# Reading an antibody interface on a Nostoc CHAT domain-containing protein

The surface covered here is helical, a mix of charged side chains, small hydrophobic patches and tyrosines. It belongs to a CHAT domain-containing protein from Nostoc sphaeroides, and the binder is an antibody Fv. All complexes are modeled, and every binding outcome is a prediction rather than a measurement.

Target sequence: MEGKQKQTDYMSKEYRNFKIALAIAQEIKDRQLEANALASLGSAYSSLEDYPKAIDYQEQSLAIALRVDSSVKTAEILTIYTFYQF

Starting Fv: VH: QVQLQESGAEVMKPGASVKISCKATGYDYTNYFMEWVKQRPGHGLEWIGEIFMGDGSTYYNEKFKGKATFTADTSSNTAYMQLSSLTSEDSAVYYCARDLQGFDYWGQGTTLTVSS VL: DIELTQSPATLSVTPGDSVSLSCRASQSIDDELHWYQQKSHESPRLLIKYASTRESGIPSRFSGSGSGTDFTLSINSVETEDFGMYFCQQDKDELMTFGGGTKLEIK

This is the structural model for those sequences.
């Protein structure tokens, strides 16, 4: 437990920068930047083997990315379905 | 309107524990750092540490490890700092502050007096 | 630990004077230095971020300069509401630190 806390603290500057970017993205309402910051946090926590946090951040990123490109992604999904309905 | 509202002044005996609250309104609190700062009379400002509300991660100034513990309640947009094993050296004003690009919003301060 | 040394400890001036407050870091912190004002019985207020960028709503008589280890807060034509404490703070390192402060007081 203490090693996990120290490891998180040791790496916190990098994660801190991604978290600041996330906050800035929310302030300026830049959804693409928000999704990118969340994905970066997901990758960073995956590198620390904190998979619960990594998955949570990646899922948040995907949810935002789908909203930003919803019309394009919806069309892609429908196209895939129609192609493979055999 | 961003506002940080701290809990009221506390008078405590040595050896006790106290929990100071900082309620955030006017923004989505979960994706920001909350900082904690100590100020004693005649002393400057001393950074205690921080919590990121979104994932509960914390970082403490080594001088305050074992003294201060940060928690948060995202449902009420409130951050907490608990100070344990109080001594007269803990008598101070304690601030919470939001960090974005500098500490851009500060609570009004919570005065803690530890006396026999 | 990155130490920030502010000088002078006290600066006594007459309204209308122009002044400079010094903050020196024990090692390079690039431009990751912020300045705060704290008036009597008030919380600190962010004045300057990243050495030289004024925070929104801060009067143009306040300016910041410097990089590396030597930083300056300048107040052009001090006004009566400017008296109080001034602190520098660095966030280059994970362990954030404040300077000891400069008291700006009326002469």
């Amino acid at each position: 437990m203490e090693g996990k806390q120290k490891q998180t603290d040791y790496m916190s500057k990098e994660y801190r920068n991604f978290k600041i970017a996330l906050a800035i993205a929310q302030e300026i309402k830049d959804r693409q930047l928000e999704a990118n910051a969340l994905a970066s946090l997901g990758s960073a926590y995956s590198s620390l083997e904190d998979y619960p946090k990594a998955i949570d951040y990646q899922e948040q990123s995907l949810a935002i990315a789908l909203r930003v490109d919803s019309s394009v992604k919806t069309a892609e999904i429908l196209t895939i379905y129609t192609f493979y309905q055999f | 309107q961003v506002q940080l509202q701290e809990s009221g002044a506390e008078v405590m005996k040595p050896g006790a524990s106290v929990k100071i609250s900082c309620k955030a309104t006017g923004y989505d609190y979960t994706n920001y750092f909350m900082e904690w700062v100590k100020q004693r009379p005649g002393h400057g400002l001393e950074w205690i540490g921080e919590i990121f509300m979104g994932d509960g991660s914390t970082y403490y100034n080594e001088k305050f490890k074992g003294k201060a513990t940060f928690t948060a309640d995202t449902s009420s947009n409130t951050a907490y700092m608990q100070l344990s094993s109080l001594t007269s050296e803990d008598s101070a004003v304690y601030y919470c502050a939001r960090d974005l690009q500098g500490f851009d919003y500060w609570g009004q301060g919570t005065t803690l007096t530890v006396s026999s | 630990d990155i130490e920030l040394t502010q000088s002078p400890a006290t600066l006594s001036v007459t309204p209308g004077d122009s002044v400079s407050l010094s903050c020196r870091a024990s090692q390079s912190i690039d431009d990751e230095l912020h300045w705060y004002q704290q008036k009597s019985h008030e919380s600190p207020r962010l004045l300057i971020k990243y050495a030289s960028t004024r925070e929104s709503g801060i009067p143009s008589r306040f300016s910041g300069s410097g990089s590396g280890t030597d930083f300056t807060l300048s107040i052009n034509s001090v006004e009566t509401e400017d008296f109080g404490m001034y602190f520098c703070q660095q966030d280059k390192d994970e362990l954030m630190t404040f300077g000891g402060g400069t008291k700006l007081e009326i002469k």

Numbering runs sequentially along each chain. Binder residues are marked VH or VL, and the rest are the target's. Each mutant is made from, and compared with, the template, meaning the best design so far.

## 1. VH Y32R/Y59A/L100A

Is predicted binding lower or higher after VH Y32R/Y59A/L100A? Much lower.

In the template, VH Y32 and L100 both lie against target A23 and E27, with L100 also reaching I24, while VH Y59 only grazes D9 and S12. The mutant has no reliable pose. Lost hydrophobic cover is a plausible cause, though no edit can be singled out.

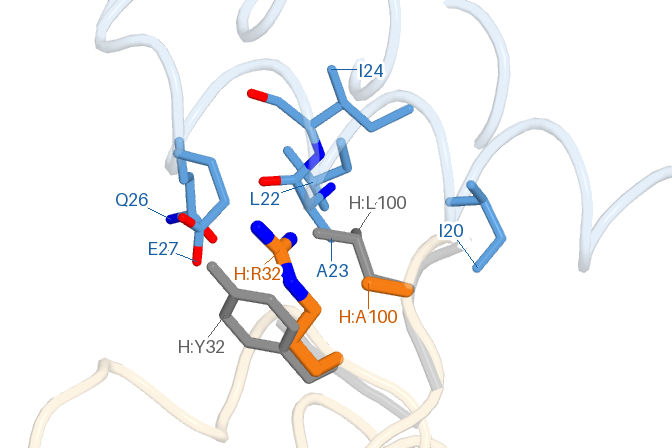
VH Y32R and L100A overlaid on the template's pose near target A23, I24 and E27, with old side chains gray, new ones orange and target residues blue. Each close-up shows one of several predicted models, with close polar atoms joined by dashes; a bond that most other predictions lack is treated as absent in the text.

## 2. VH F52L and VL D91E

Could you tell me whether VH F52L with VL D91E makes a weaker predicted binder? Yes, far weaker.

VH F52 rests against target K19, and VL D91 makes a backbone hydrogen bond with K13. Both edits look conservative, yet the model cannot place the mutant confidently. Leucine may miss the flat ring's fit against lysine, or the longer glutamate may crowd its loop.

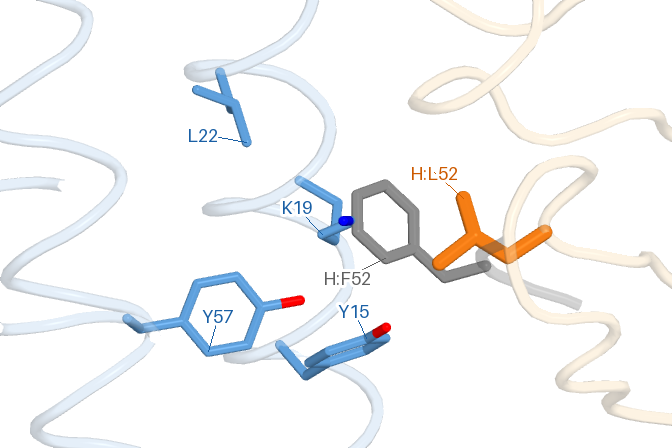
VH F52L beside target Y15, K19, L22 and Y57.

## 3. VL D91S/D93G

Gain, loss or no change in predicted binding from VL D91S/D93G? Essentially no change.

VL S91 keeps the backbone hydrogen bond with target K13, and G93 skims that lysine as D93 did. Neither acidic side chain seems necessary. Elsewhere, VH Y32 loses its hold on E27 without evident net cost. The template stays.

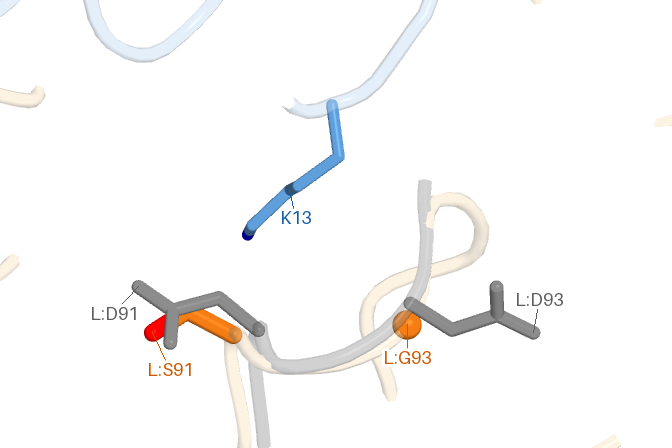
VL D91S and D93G near target K13.

## 4. VH D55W/Q101V and VL D91W

Would dropping VH D55W/Q101V with VL D91W from the panel mean missing a better binder? No, predicted binding falls sharply.

VH D55, in CDR-H2, forms a salt bridge with target K19, hydrogen-bonds to Y45 and Y57, and packs against K53 and Y57. A bulky, neutral tryptophan is unlikely to reproduce that network. However, the mutant has no dependable pose, and it also alters VH Q101 against I24 and VL D91 beside K13.

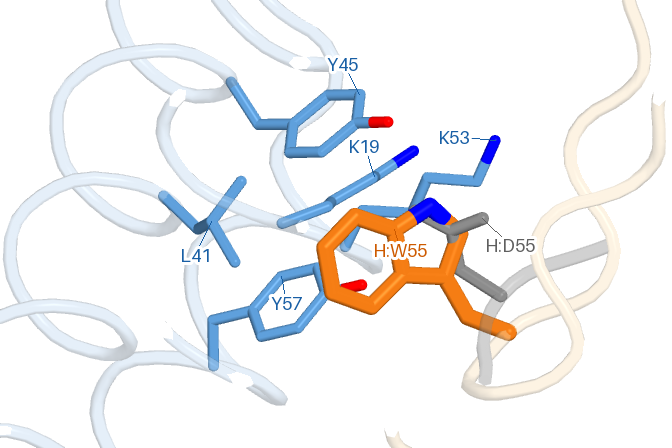
VH D55W overlaid on the template's pose among target K19, Y45, K53 and Y57.

## 5. VH F33W/D55I and VL K92I

Is VH F33W/D55I with VL K92I a predicted upgrade over the template? No, it is a large downgrade.

VH F33 sits against target R16, K19 and I20, where a larger ring may not fit. Isoleucine at VH 55 offers neither charge nor side-chain hydrogen bonds, and VL K92I alters a residue with a backbone bond to K13. No convincing complex emerges to separate these effects.

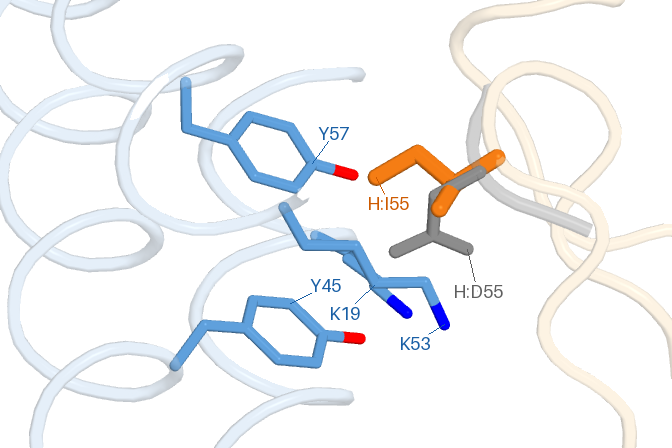
VH D55I superimposed on the template's pose near target K19, Y45, K53 and Y57.

## 6. VH F52E/D55V

Is the VH F52E/D55V mutant predicted to bind more strongly than the template? No, more weakly.

Both of the original residues engage target K19. Glutamate at VH 52 could in principle replace the charge removed from 55, but the pose becomes uncertain. An acid nearby is apparently no substitute for the ring and the precisely placed aspartate together.

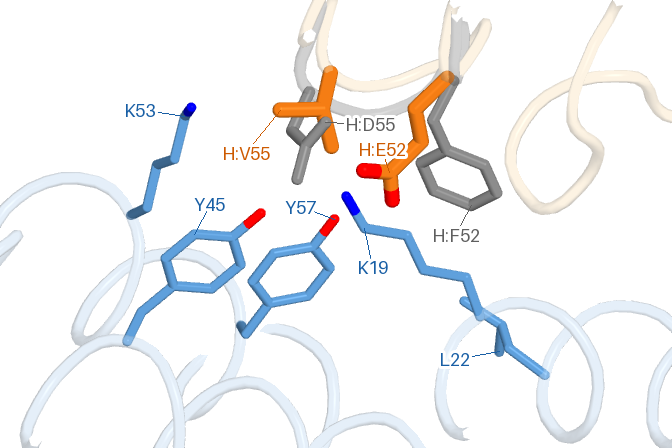
VH F52E and D55V laid onto the template's pose near target K19, Y45 and Y57.

## 7. VL E94Y

Does VL E94Y lower or raise predicted binding? It raises it.

VL E94, in CDR-L3, touches target S12 and hydrogen-bonds to it and to the K13 backbone. Tyrosine gives up those bonds but spreads across M11, S12, K13 and R16. Lysine and arginine have long carbon stems that suit a ring, so broader packing probably explains the gain. This mutant becomes the template.

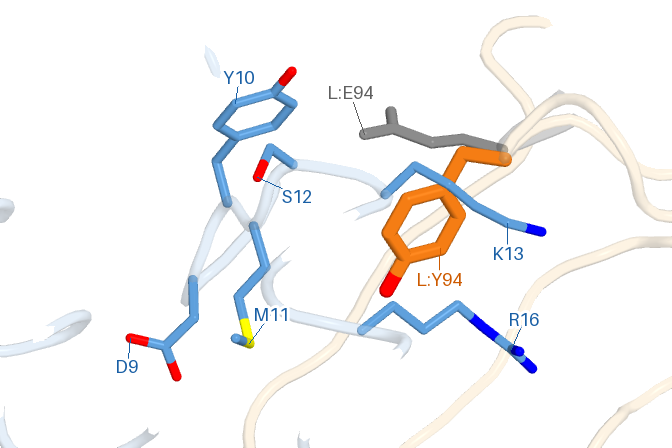
VL E94Y beside target M11, S12, K13 and R16.

## 8. VH S57V/R98N

I wonder, does VH S57V/R98N weaken predicted binding? Yes, considerably.

VH S57 hydrogen-bonds to target K19, and VH R98 starts out in a salt bridge with E27. Valine lacks the hydroxyl and asparagine the charge, and the mutant finds no secure pose. Either loss could matter, as could a change in CDR-H3 shape, since R98 sits at that loop's base.

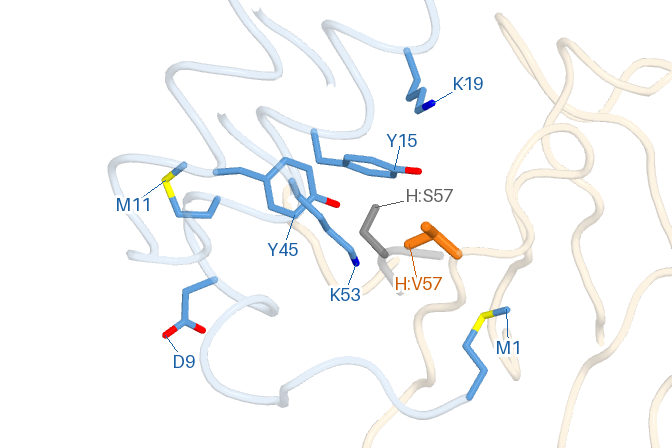
VH S57V with target Y15, K19, Y45 and K53 nearby.

## 9. VH D55E/L100K

Does the model show a gain, a loss or no change from VH D55E/L100K? A large loss.

Glutamate preserves the charge at VH 55, but its extra length may misalign it with target K19, Y45 and Y57. Lysine at VH 100 brings a charge to the hydrophobic patch around A23. Without a trustworthy pose, both explanations remain open.

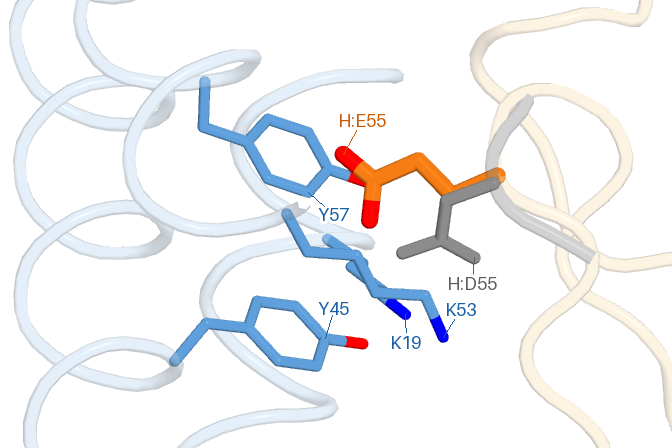
VH D55E overlaid on the template's pose among target K19, Y45, K53 and Y57.

## 10. VH N31H/T58K

If we skip VH N31H/T58K, do we miss a better binder? No, it is predicted to bind about the same.

VH H31 keeps the hydrogen bond and packing with target Q26 but leaves L22. VH T58 only brushes T8 and D9, and K58 makes no lasting contact. Meanwhile, VH L100 gains I20, F33 loses it, and Y32 stops packing on A23 and E27. These shifts seem to balance, and the template is unchanged.

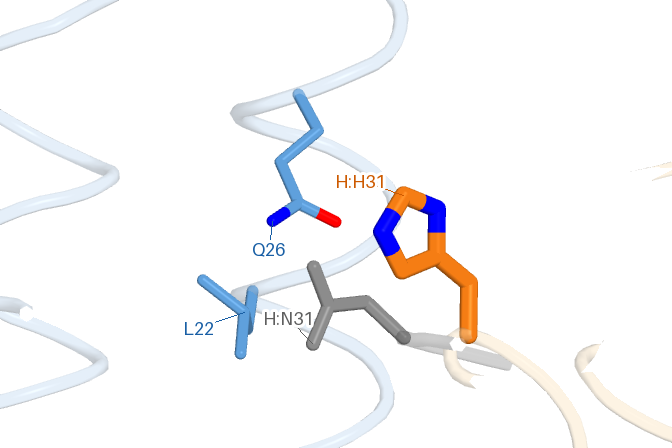
VH N31H beside target L22 and Q26.

## 11. VH N31S/F52Y

Does VH N31S/F52Y count as an upgrade in predicted binding? Yes, it does.

VH S31 only grazes target A23 and Q26, where asparagine packed on L22 and Q26 and hydrogen-bonded to the latter. VH Y52 keeps a ring against K19. Elsewhere, VH S57 gains a hydrogen bond to Y45, Y59 gains one to D9, and L100 reaches I20, while Y32 releases A23 and E27.

The benefit may come from a slight reseating of the Fv, and it cannot be credited to either edit alone. Both are carried forward.

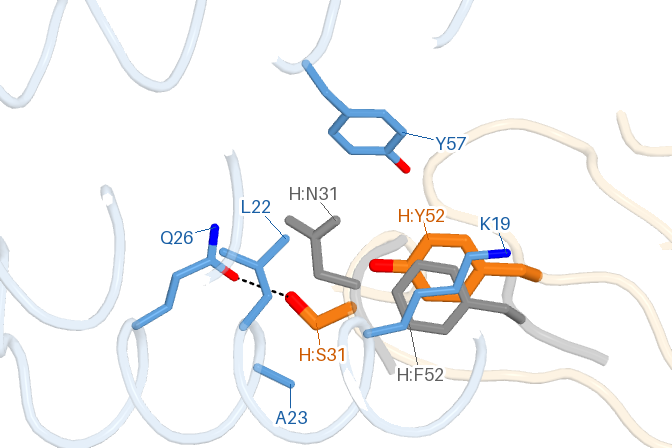
VH N31S and F52Y near target K19, A23 and Q26.

## 12. VH F33V/D55I and VL Y94W

Is VH F33V/D55I with VL Y94W a stronger predicted binder than the template? No, it is much weaker.

The edits shrink the VH side chain on target R16 and K19, remove the acid facing K19, Y45 and Y57, and enlarge the VL ring on S12, K13 and R16. The model settles on no clear pose. Losing VH D55 is a recurring suspect, but here too it has company.

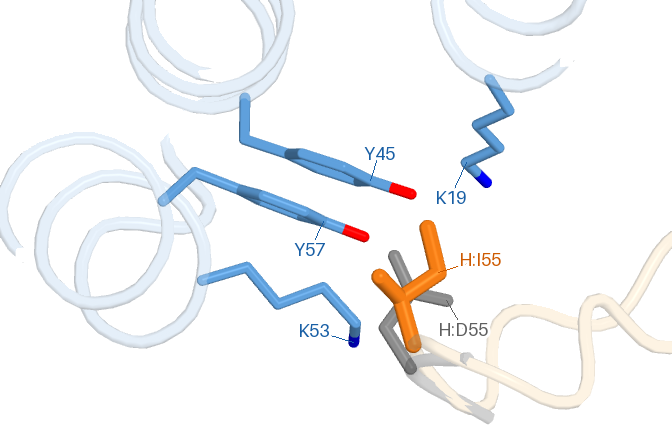
VH D55I superimposed on the template's pose near target K19, Y45, K53 and Y57.

## 13. VL Y94E

Is binding expected to be lower or higher after VL Y94E? Far lower.

The restored glutamate packs only on target S12, whereas tyrosine also covers K13 and R16. VH E50 loses its packing on R16 too, and new contacts from VH Q101 to I20 and VL M96 to R16 evidently fail to compensate. This isolated reversal supports a ring over an acid here, even with basic target residues close by.

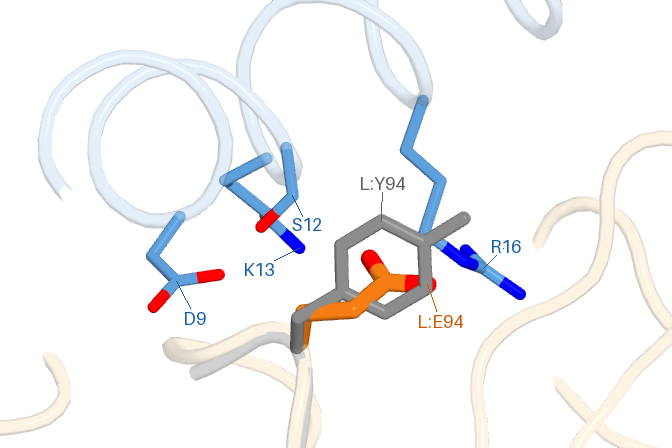
VL Y94E beside target S12, K13 and R16.

## 14. VL D31S

Might VL D31S make the Fv a weaker predicted binder? Not weaker, just about equivalent.

Neither aspartate nor serine at this CDR-L1 position holds a steady contact with the target. Neighboring VL E32 loses its salt bridge with K13, which suggests that this pairing adds little. The template keeps D31.

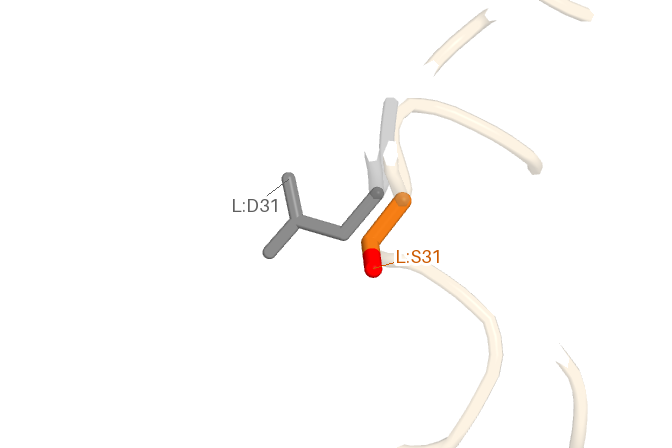
VL D31S, with no target residue close enough to be drawn.

## 15. VH D99L/L100G

Predicted gain, loss or no change from VH D99L/L100G? A heavy loss.

In CDR-H3, VH D99 forms a salt bridge with target R16, and L100 covers I20 and A23. The edits remove both the charge and the hydrophobic cover, and glycine may loosen the loop. Any of these could account for the lack of a credible pose.

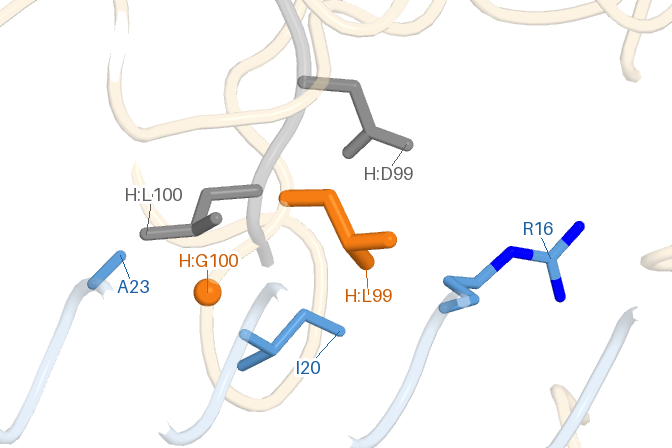
VH D99L and L100G near target R16, I20 and A23.

## 16. VH D28T/M53P and VL K92W

Would leaving out VH D28T/M53P with VL K92W mean missing a better binder? Yes, keep it, as predicted binding improves.

VH 28 and 53 have no steady target contact before or after. VL K92 has a backbone hydrogen bond with target K13, which W92 merely brushes. The contacts do not explain the gain, although proline might stiffen CDR-H2. All the edits pass into the template together.

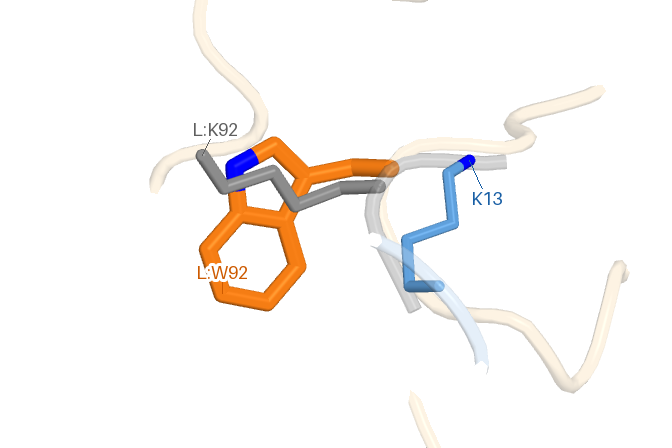
VL K92W beside target K13.

## What this target wants

The best design carries VH D28T/N31S/F52Y/M53P and VL K92W/E94Y. Its modeled interface is confident, and it is predicted to bind far better than the starting Fv.

Final Fv: VH: QVQLQESGAEVMKPGASVKISCKATGYTYTSYFMEWVKQRPGHGLEWIGEIYPGDGSTYYNEKFKGKATFTADTSSNTAYMQLSSLTSEDSAVYYCARDLQGFDYWGQGTTLTVSS VL: DIELTQSPATLSVTPGDSVSLSCRASQSIDDELHWYQQKSHESPRLLIKYASTRESGIPSRFSGSGSGTDFTLSINSVETEDFGMYFCQQDWDYLMTFGGGTKLEIK

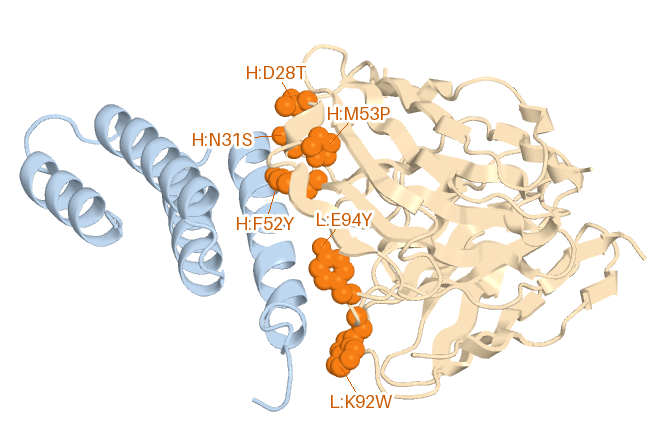
The final complex, with the target pale blue, the binder pale orange and side chains that differ from the start as orange spheres.

The predictions favor surrounding the target's basic residues with acids for their charged tips and rings for their stems. Target R16 pairs with VH E35, E50 and D99 and packs against VH F33 and VL Y94. That tyrosine, which also covers S12 and K13, is the best-supported choice because it was tested alone in both directions.

Target K19 appears to suit rings at VH 33 and 52, serine at VH 57, and aspartate at VH 55, which also reaches Y45, K53 and Y57. The I20 and A23 patch appears to want a hydrophobic side chain such as VH L100. The edges look more forgiving: VH S31 hydrogen-bonds to Q26 in the final model, while VH Y32's contact with E27 and VL E32's salt bridge with K13 seem dispensable.

The predictions argue against an acid at VL 94. They also discourage replacing VH F33, D55 or L100, or losing the ring at VH 52, although those edits were only ever tried alongside others.